Client: The target is methylmalonyl-CoA epimerase: MLDKIEHLGIAVKSLETSDSLFAKLIGKEAYKMEEVEREGVKTSFYQIGESKIELLESTREDSPISKFIEKKGEGVHHIAFGVDNIYAEIERLKKEGFEFISEEPKDGADNKIVVFLHPKSTNGVLIELCQEKR

The starting minibinder is: QSEYERREQQLFDEYEASIDALEAEVGADGMTFDQLNAIAARYSALFEELDEEDEDGGGEDAAEDFYEYWFAVLRQRR

In silico complex, binder last:
């Protein structure tokens, strides 16, 4: 069973503009900003209850966020669900007919392991499953 | 499973294997944006070519799905 919405990733053209907008919308400032050179992305983080909003700005013209915006515009890039047992959820969702891009969980951000469903199984929305590492 | 779906999955599998091979060669900390992006650009082109061969286009576009997954792979393996 999916436990919670862990975060929403939102592709934006400019954090300068979107941080101002989302801080007004949410009623508080981002609690963290992170830039990882290998990812070609700068991220602002907002906490809302048990969930996070991650605003994603490309730092490179040829990054995947830049390509996403070019093809689909700014908007929700992916939804991440927290789970207690990622392997059990993979098997459950396969039985329900969902497809995974890769079934092997890999290390992700914040000391988690993650796996992704194929967007064709979920109306074109990229779905992430994430579990705390133990 | 259609021929399109089979070729799409093959491209995803090959992309993942190329990333795994790079990681094995240089380690997770040794992978750079430019190295990862070069692999992604090659597969992006192959996915676009696959979609062009699917003349009528369905509701899904393999290249668009790949662009979303491309970011996910970059965020992985931290």
């Amino acid at each position: 069973m999916l436990d919670k919405i862990e975060h929403l990733g939102i592709a934006v053209k400019s954090l300068e503009t979107s941080d101002s907008l989302f801080a007004k919308l949410i009623g508080k400032e981002a609690y963290k900003m992170e830039e990882v050179e290998r990812e070609g992305v700068k991220t602002s983080f907002y906490q809302i209850g048990e969930s996070k909003i991650e605003l994603l700005e490309s730092t490179r013209e040829d990054s995947p966020i830049s390509k996403f915006i070019e093809k689909k515009g700014e908007g929700v890039h992916h939804i991440a669900f927290g789970v207690d047992n990622i392997y059990a959820e993979i098997e459950r969702l396969k039985k329900e007919g969902f497809e995974f891009i890769s079934e092997e969980p890999k290390d992700g951000a914040d000391n988690k392991i993650v796996v992704f469903l194929h967007p064709k199984s979920t109306n074109g929305v990229l779905i992430e499953l994430c579990q705390e590492k133990r | 499973q259609s021929e399109y779906e089979r070729r799409e999955q093959q491209l995803f599998d090959e992309y993942e294997a190329s990333i795994d091979a790079l990681e094995a060669e240089v380690g997770a900390d040794g992978m750079t944006f430019d190295q990862l992006n070069a692999i992604a650009a090659r597969y992006s082109a192959l996915f676009e070519e696959l979609d062009e061969e699917d003349e009528d286009g369905g509701g899904e576009d393999a290249a668009e799905d790949f662009y979303e997954y491309w970011f996910a792979v970059l965020r992985q393996r931290r």

Consultant: Every structure and binding outcome here is a prediction from modelled complexes, not a measurement.

Client: Can you tell me whether mutating the binder's Ala72 to Tyr and Leu74 to Gln damages the interface?

Consultant: Yes, binding is predicted to suffer. Ala72 rests against target Phe116, while Tyr also reaches His77, His78 and Leu126 and hydrogen-bonds to His78. However, binder Phe71 loses its own contact with that histidine, and Gln74 gives up leucine's packing against target Glu39 and Pro64. Crowding or lost nonpolar contact could be responsible. The starting design remains the incumbent.

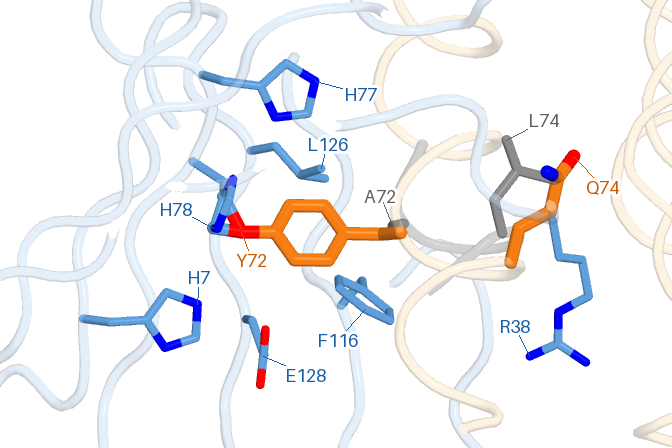
Ala72 to Tyr and Leu74 to Gln, with old side chains gray, new ones orange, and target residues including Arg38, His78 and Phe116 blue. Only one of the repeated predictions is pictured each time, with dashes for its possible hydrogen bonds; the description keeps to bonds found in a majority of the models.

Client: Could Glu68 to Thr with Gln76 to Trp give the binder a tighter hold?

Consultant: No, the modelled hold stays similar, so the incumbent stands. Thr68 loses glutamate's salt bridge to target Lys72 but lies against Pro119 and Leu126. Trp76 keeps target Phe116 and exchanges Arg38 and Val114 for Ser102 and Lys106, while binder Glu16 gains a salt bridge to that lysine. Gains and losses may cancel.

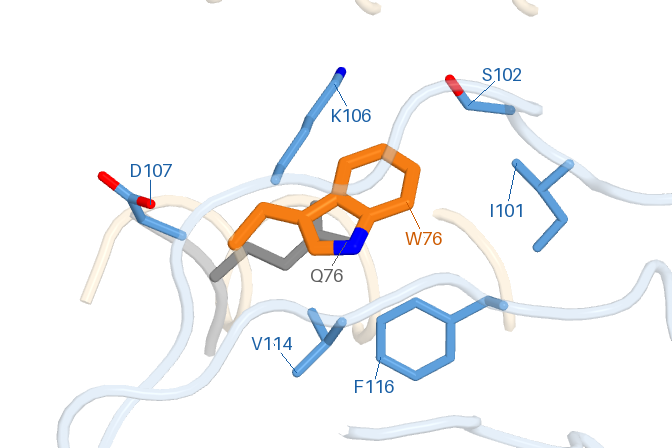
Gln76 to Trp beside target Ser102, Lys106, Val114 and Phe116.

Client: Summarise the binding consequence of Phe33 to His with Ala72 to Ile.

Consultant: Reduced binding is predicted. Phe33 covers target Arg38 through Gly40, along with Arg60, Asp62 and Ser63, and Ala72 meets target Phe116. This design cannot be placed reliably, so its contacts are unknown. Both enlargements of Ala72 accompany a decline, suggesting limited room, though neither comes alone.

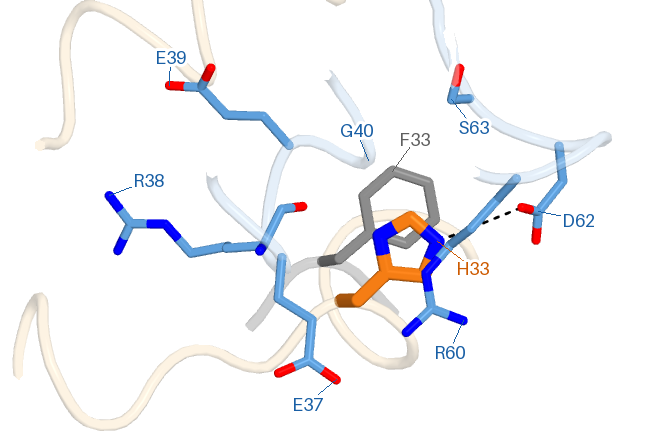
Phe33 to His among target Arg38, Glu39, Arg60 and Asp62.

Client: Is the design with Glu8 to Leu and Tyr67 to Phe a poorer binder than the incumbent?

Consultant: No, it is computed to be roughly equivalent, and neither mutation is kept. Leu8 forfeits a hydrogen bond to target His118 and a salt bridge to Lys120. Phe67 lies along target Lys67 and Lys71 just as tyrosine does. Neither the acid nor the ring's hydroxyl appears essential.

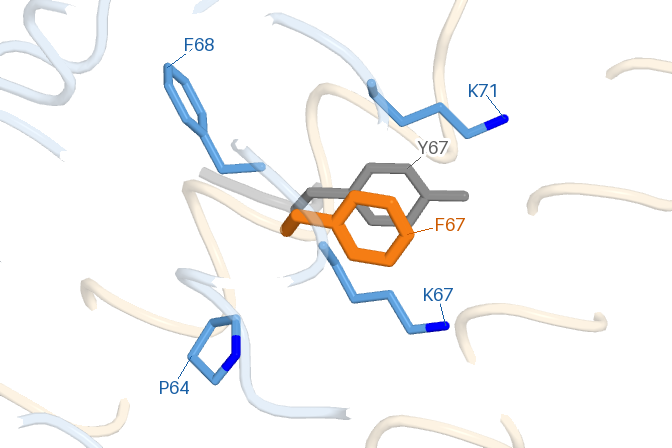
Tyr67 to Phe alongside target Lys67, Phe68 and Lys71.

Client: Up, down, or flat: binding after Glu64 to Ser and Phe71 to Lys?

Consultant: Sharply down, by prediction. Phe71 fills a site formed by target Val41, Leu56, Pro64, Ile65, His77 and His78, while Glu64 leans on target Lys72. No dependable complex emerges for the new design. Burying a charge in that largely nonpolar pocket is the likeliest problem, although Ser64 may contribute.

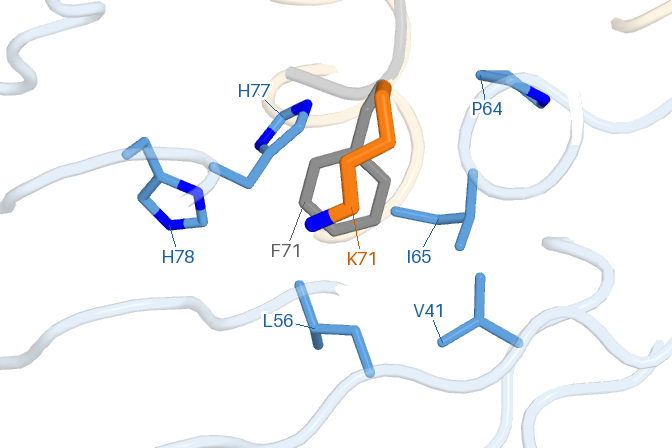
Phe71 to Lys amid target Val41, Leu56, Ile65 and His78.

Client: Do Glu5 to Phe and Asp65 to Ser damage the interface?

Consultant: No, binding is expected to hold, leaving the incumbent in place. Phe5 settles against target Lys120, which glutamate only grazes. Ser65 retains aspartate's contact with target Pro119 but loses His118, and binder Gln9 gains a hydrogen bond to the backbone of target Ile101. These look like minor exchanges at the rim.

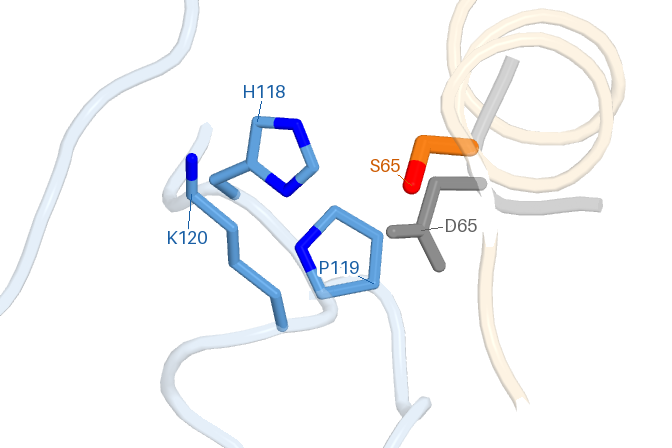
Asp65 to Ser near target His118, Pro119 and Lys120.

Client: Could Tyr67 to Asp with Glu68 to Gln tighten the hold?

Consultant: No, the predicted hold is much the same, and neither is carried forward. Asp67 still meets target Lys67 and replaces ring packing on Lys71 with a salt bridge. Gln68 loses the bridge to target Lys72 and touches Pro119 and Leu126, as threonine does. Binder position 68 apparently needs no negative charge.

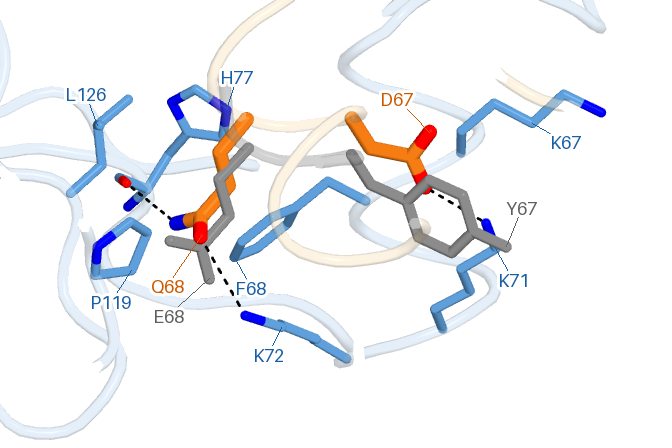
Tyr67 to Asp and Glu68 to Gln with target Lys67, Lys71, Lys72 and Leu126.

Client: What is the binding consequence of Phe33 to Tyr with Leu36 to Lys?

Consultant: Enhanced binding is predicted, and this design becomes the incumbent. Tyr33 keeps target Arg38 through Gly40 and Arg60 but leaves Asp62 and Ser63. Lys36 replaces leucine's packing on target Arg38 with a nearby like charge, normally unfavourable. Those contacts do not explain the gain. Shifts elsewhere may help: binder Arg75 now hydrogen-bonds to target His78, and binder Arg78 rests on target Arg38, though it loses a salt bridge to target Glu34.

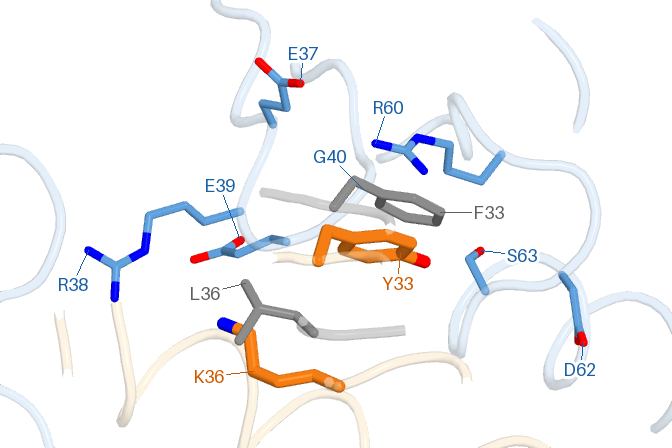
Phe33 to Tyr and Leu36 to Lys beside target Arg38, Glu39 and Arg60.

Client: With Tyr33 and Lys36 retained, do Asp65 to Glu and Arg78 to Val make a poorer binder?

Consultant: Yes, a far poorer one in the model. Arg78 forms a salt bridge with target Glu39 and contacts Arg38 and Gly108, whereas Val finds no lasting partner. Glu65 only skims target Pro119, where aspartate sits snugly. Since serine seems tolerated at binder position 65, losing the arginine is the stronger suspect, though glutamate's extra length could matter.

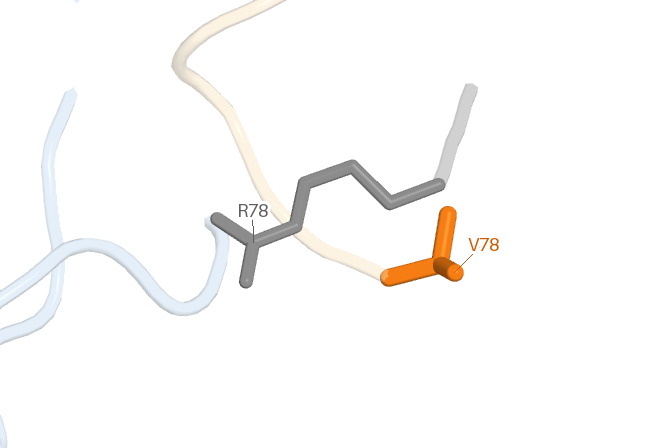
Arg78 to Val, with the old binder overlaid on the new pose and no target residue near enough to draw.

Client: Up, down, or flat after Ser44 to Lys and Arg77 to Glu?

Consultant: Predicted binding is steeply down. In the incumbent, Ser44 has no consistent target contact and Arg77 hydrogen-bonds through its backbone to target Arg38. The new design has no trustworthy placement. Reversing a charge might disturb the binder's tail, but the contacts leave the cause open.

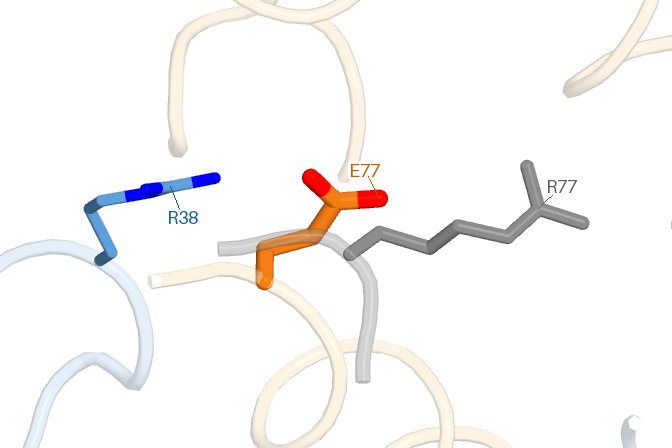
Arg77 to Glu near target Arg38, with the variant overlaid on the earlier design's pose.

Client: Would Glu48 to Gln with Glu64 to Asp harm the interface?

Consultant: Yes, binding is expected to suffer badly. Gln48 loses a faint contact with target Lys67. The shorter Asp64 leaves target Lys72 and only brushes Lys71. Binder Trp70 and Arg78 also lose packing against target Ser63 and Arg38, respectively. Reach may matter at binder position 64, since its charge is unchanged, but the two mutations cannot be separated.

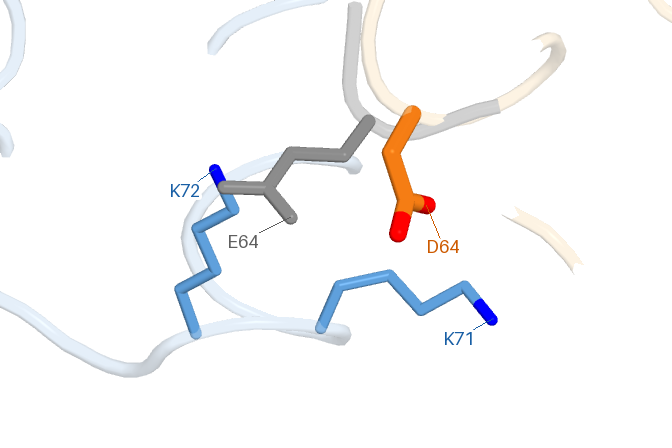
Glu64 to Asp next to target Lys71 and Lys72.

Client: Might Tyr67 to Asp with Trp70 to Phe give a tighter hold?

Consultant: No, a much looser hold is predicted. Tyr67 normally lies on target Lys67 and Lys71, and Trp70 on target Ser63 and Pro64, but this design's bound arrangement is uncertain. Asp67 is tolerated in an earlier design, which points toward the smaller ring at binder position 70, or toward losing two large aromatic surfaces together.

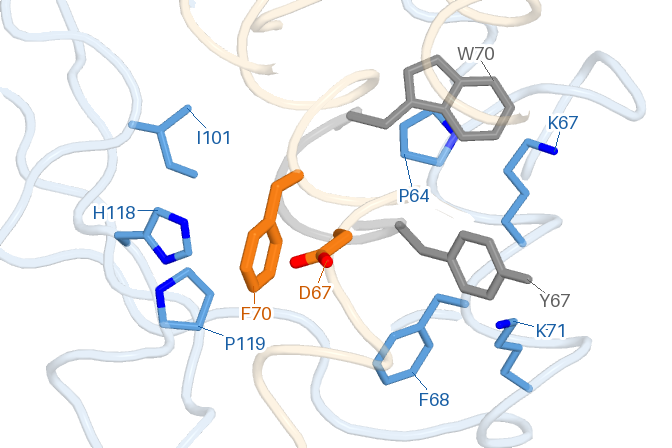
Tyr67 to Asp and Trp70 to Phe with target Pro64, Lys67, Phe68 and Lys71.

Client: Sum up the effect of Glu68 to Trp with Tyr69 to Ser.

Consultant: Greatly reduced binding, as computed. In the incumbent, Glu68 touches target Pro119 and Leu126, and Tyr69 covers target Ile101 and His118. The model settles on no reliable replacement contacts. Tryptophan may be too bulky, serine may leave a nonpolar patch uncovered, or both.

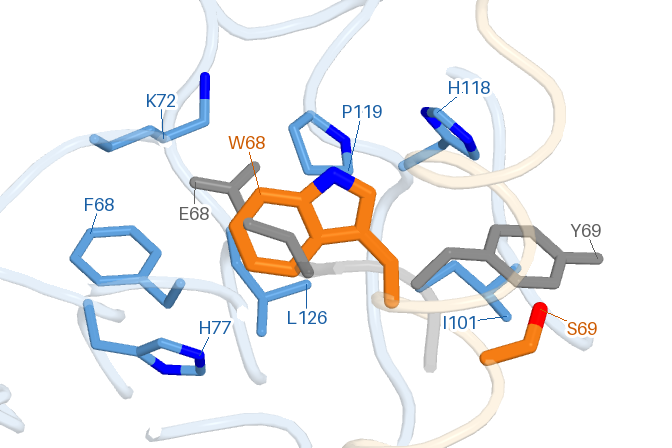
Glu68 to Trp and Tyr69 to Ser among target Ile101, His118, Pro119 and Leu126.

Client: Is the design with Trp70 to Asn and Arg78 to Phe poorer than the incumbent?

Consultant: Yes, it is predicted to bind far more weakly. Its position on the target is unresolved, but Asn lacks the broad ring that Trp70 sets against target Ser63 and Pro64, and Phe cannot reproduce arginine's salt bridge to target Glu39. Either loss would fit the earlier declines involving these positions.

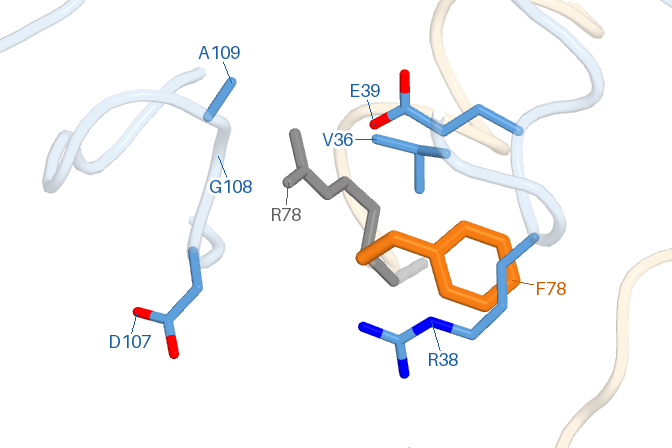
Arg78 to Phe near target Arg38, Glu39 and Gly108.

Client: Is binding up, down, or flat after Asp61 to Glu and Leu74 to Asn?

Consultant: Far down in the prediction. Binder position 61 makes no stable target contact with either acid. Asn74 loses leucine's contact with target Pro64 and scarcely reaches Glu39. Together with the glutamine result, this suggests that binder position 74 needs a nonpolar side chain against the proline ring.

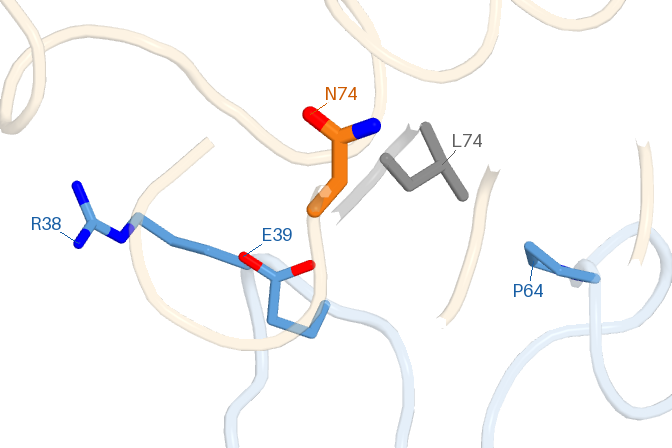
Leu74 to Asn beside target Arg38, Glu39 and Pro64.

Client: Can you say whether Glu64 to Gly with Tyr69 to Glu damages the interface?

Consultant: Yes, modelled binding suffers severely, and no convincing complex results. Gly64 removes the side chain that meets target Lys72 and may destabilise the binder's helix. Glu69 puts a charge where a ring covers target Ile101 and His118. Both positions feature in earlier declines, so neither can take the blame alone.

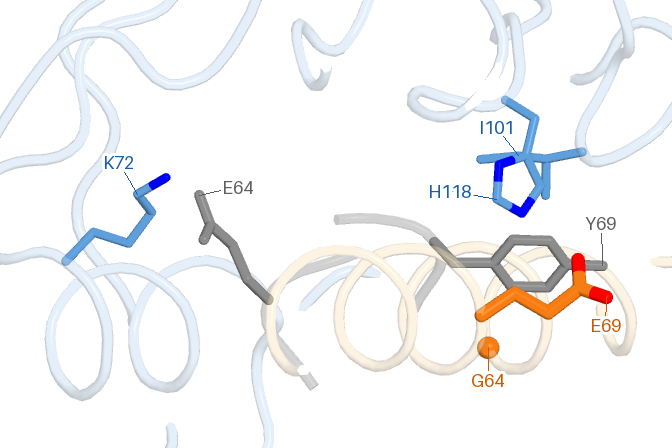
Glu64 to Gly and Tyr69 to Glu with target Lys72, Ile101 and His118.

Client: Could Glu16 to Lys with Glu68 to Leu strengthen the hold?

Consultant: Yes, a tighter hold is predicted, and both mutations join the incumbent. Lys16, like glutamate, only grazes target Ile101. Leu68 keeps target Pro119 and Leu126 and adds Phe68 and His77. A medium-sized hydrophobic side chain plausibly suits this patch better than polar Glu, Thr and Gln or bulky Trp, though leucine's share is not isolated. Elsewhere, binder Tyr33 and Gln76 gain hydrogen bonds to the backbones of target Asp62 and Val114, respectively, and binder Glu48 forms a salt bridge with target Lys71.

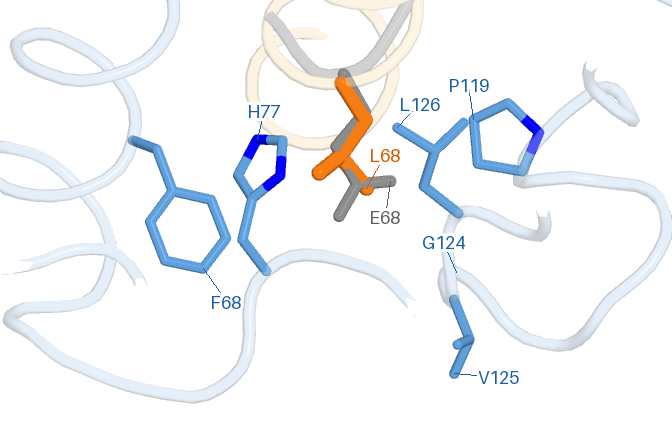
Glu68 to Leu amid target Phe68, His77, Pro119 and Leu126.

Client: Summarise what adding Glu48 to Arg and Gln76 to Val does.

Consultant: Predicted binding is essentially unaltered, so the incumbent stays. Arg48 gives up the salt bridge to target Lys71 and sits near the like-charged Lys67. Val76 loses the hydrogen bond to target Val114 but still contacts Lys106 and Phe116. Those two newly acquired polar links therefore seem dispensable.

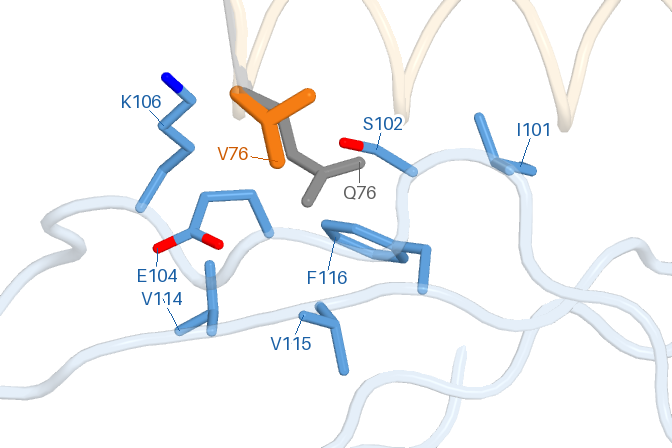
Gln76 to Val alongside target Lys106, Val114 and Phe116.

Client: Do Phe12 to Met and Leu74 to Arg make a poorer binder than the incumbent?

Consultant: Yes, a much poorer one is expected. Phe12 rests on target His118, and Leu74 on target Glu39 and Pro64, but the replacements cannot be located with confidence. Arginine might seem a natural partner for that glutamate, yet every polar replacement of Leu74 accompanies a decline. Losing the Phe12 ring may add to it.

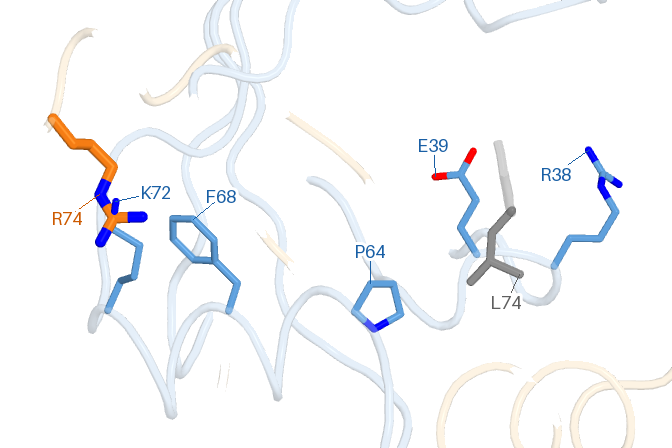
Leu74 to Arg near target Glu39 and Pro64, with the variant overlaid on the earlier design's pose.

Client: Which design is best overall?

Consultant: The one carrying Glu16 to Lys, Phe33 to Tyr, Leu36 to Lys and Glu68 to Leu. It is predicted to bind far better than the start, with a confidently modelled interface.

Its sequence is: QSEYERREQQLFDEYKASIDALEAEVGADGMTYDQKNAIAARYSALFEELDEEDEDGGGEDAAEDFYLYWFAVLRQRR

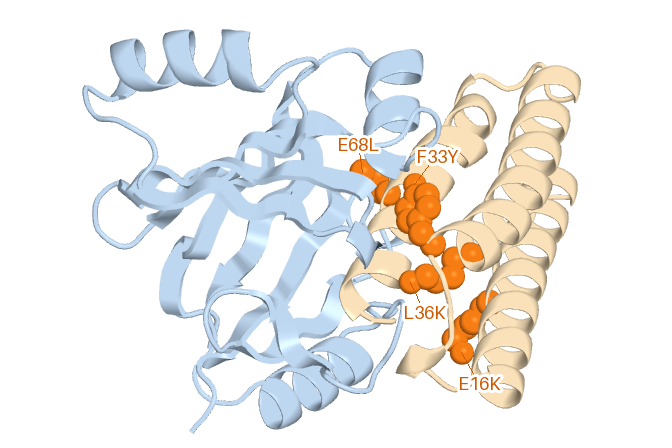
The whole final complex, with the target pale blue, the binder pale orange and side chains that differ from the start as orange spheres.

Client: What does this target want from a binder?

Consultant: The predictions favour a largely hydrophobic face on the binder's third helix. That means Phe71 in the pocket around target Leu56 and Ile65, a medium nonpolar residue such as Leu68 against target Phe68 and Leu126, and Trp70 and Leu74 around target Pro64. They also favour an aromatic Tyr69 over target Ile101 and His118, and a small Ala72 beside target Phe116.

Around that face, binder Arg75, never varied here, forms salt bridges with target Glu39, Glu54 and Glu128, and binder Glu64 reaches target Lys71 and Lys72. On the second helix, binder Tyr33 and Asp34 engage target Arg60, with the tyrosine favoured in combination with binder Lys36. Binder positions 5, 8 and 76 look more forgiving.

The predictions argue against putting a charge at binder position 71, polar residues at 74 or bulk at 72, and against shrinking 64, 69 or 70 or replacing the tail arginines. Because the mutations all come in pairs, each of these preferences remains an inference.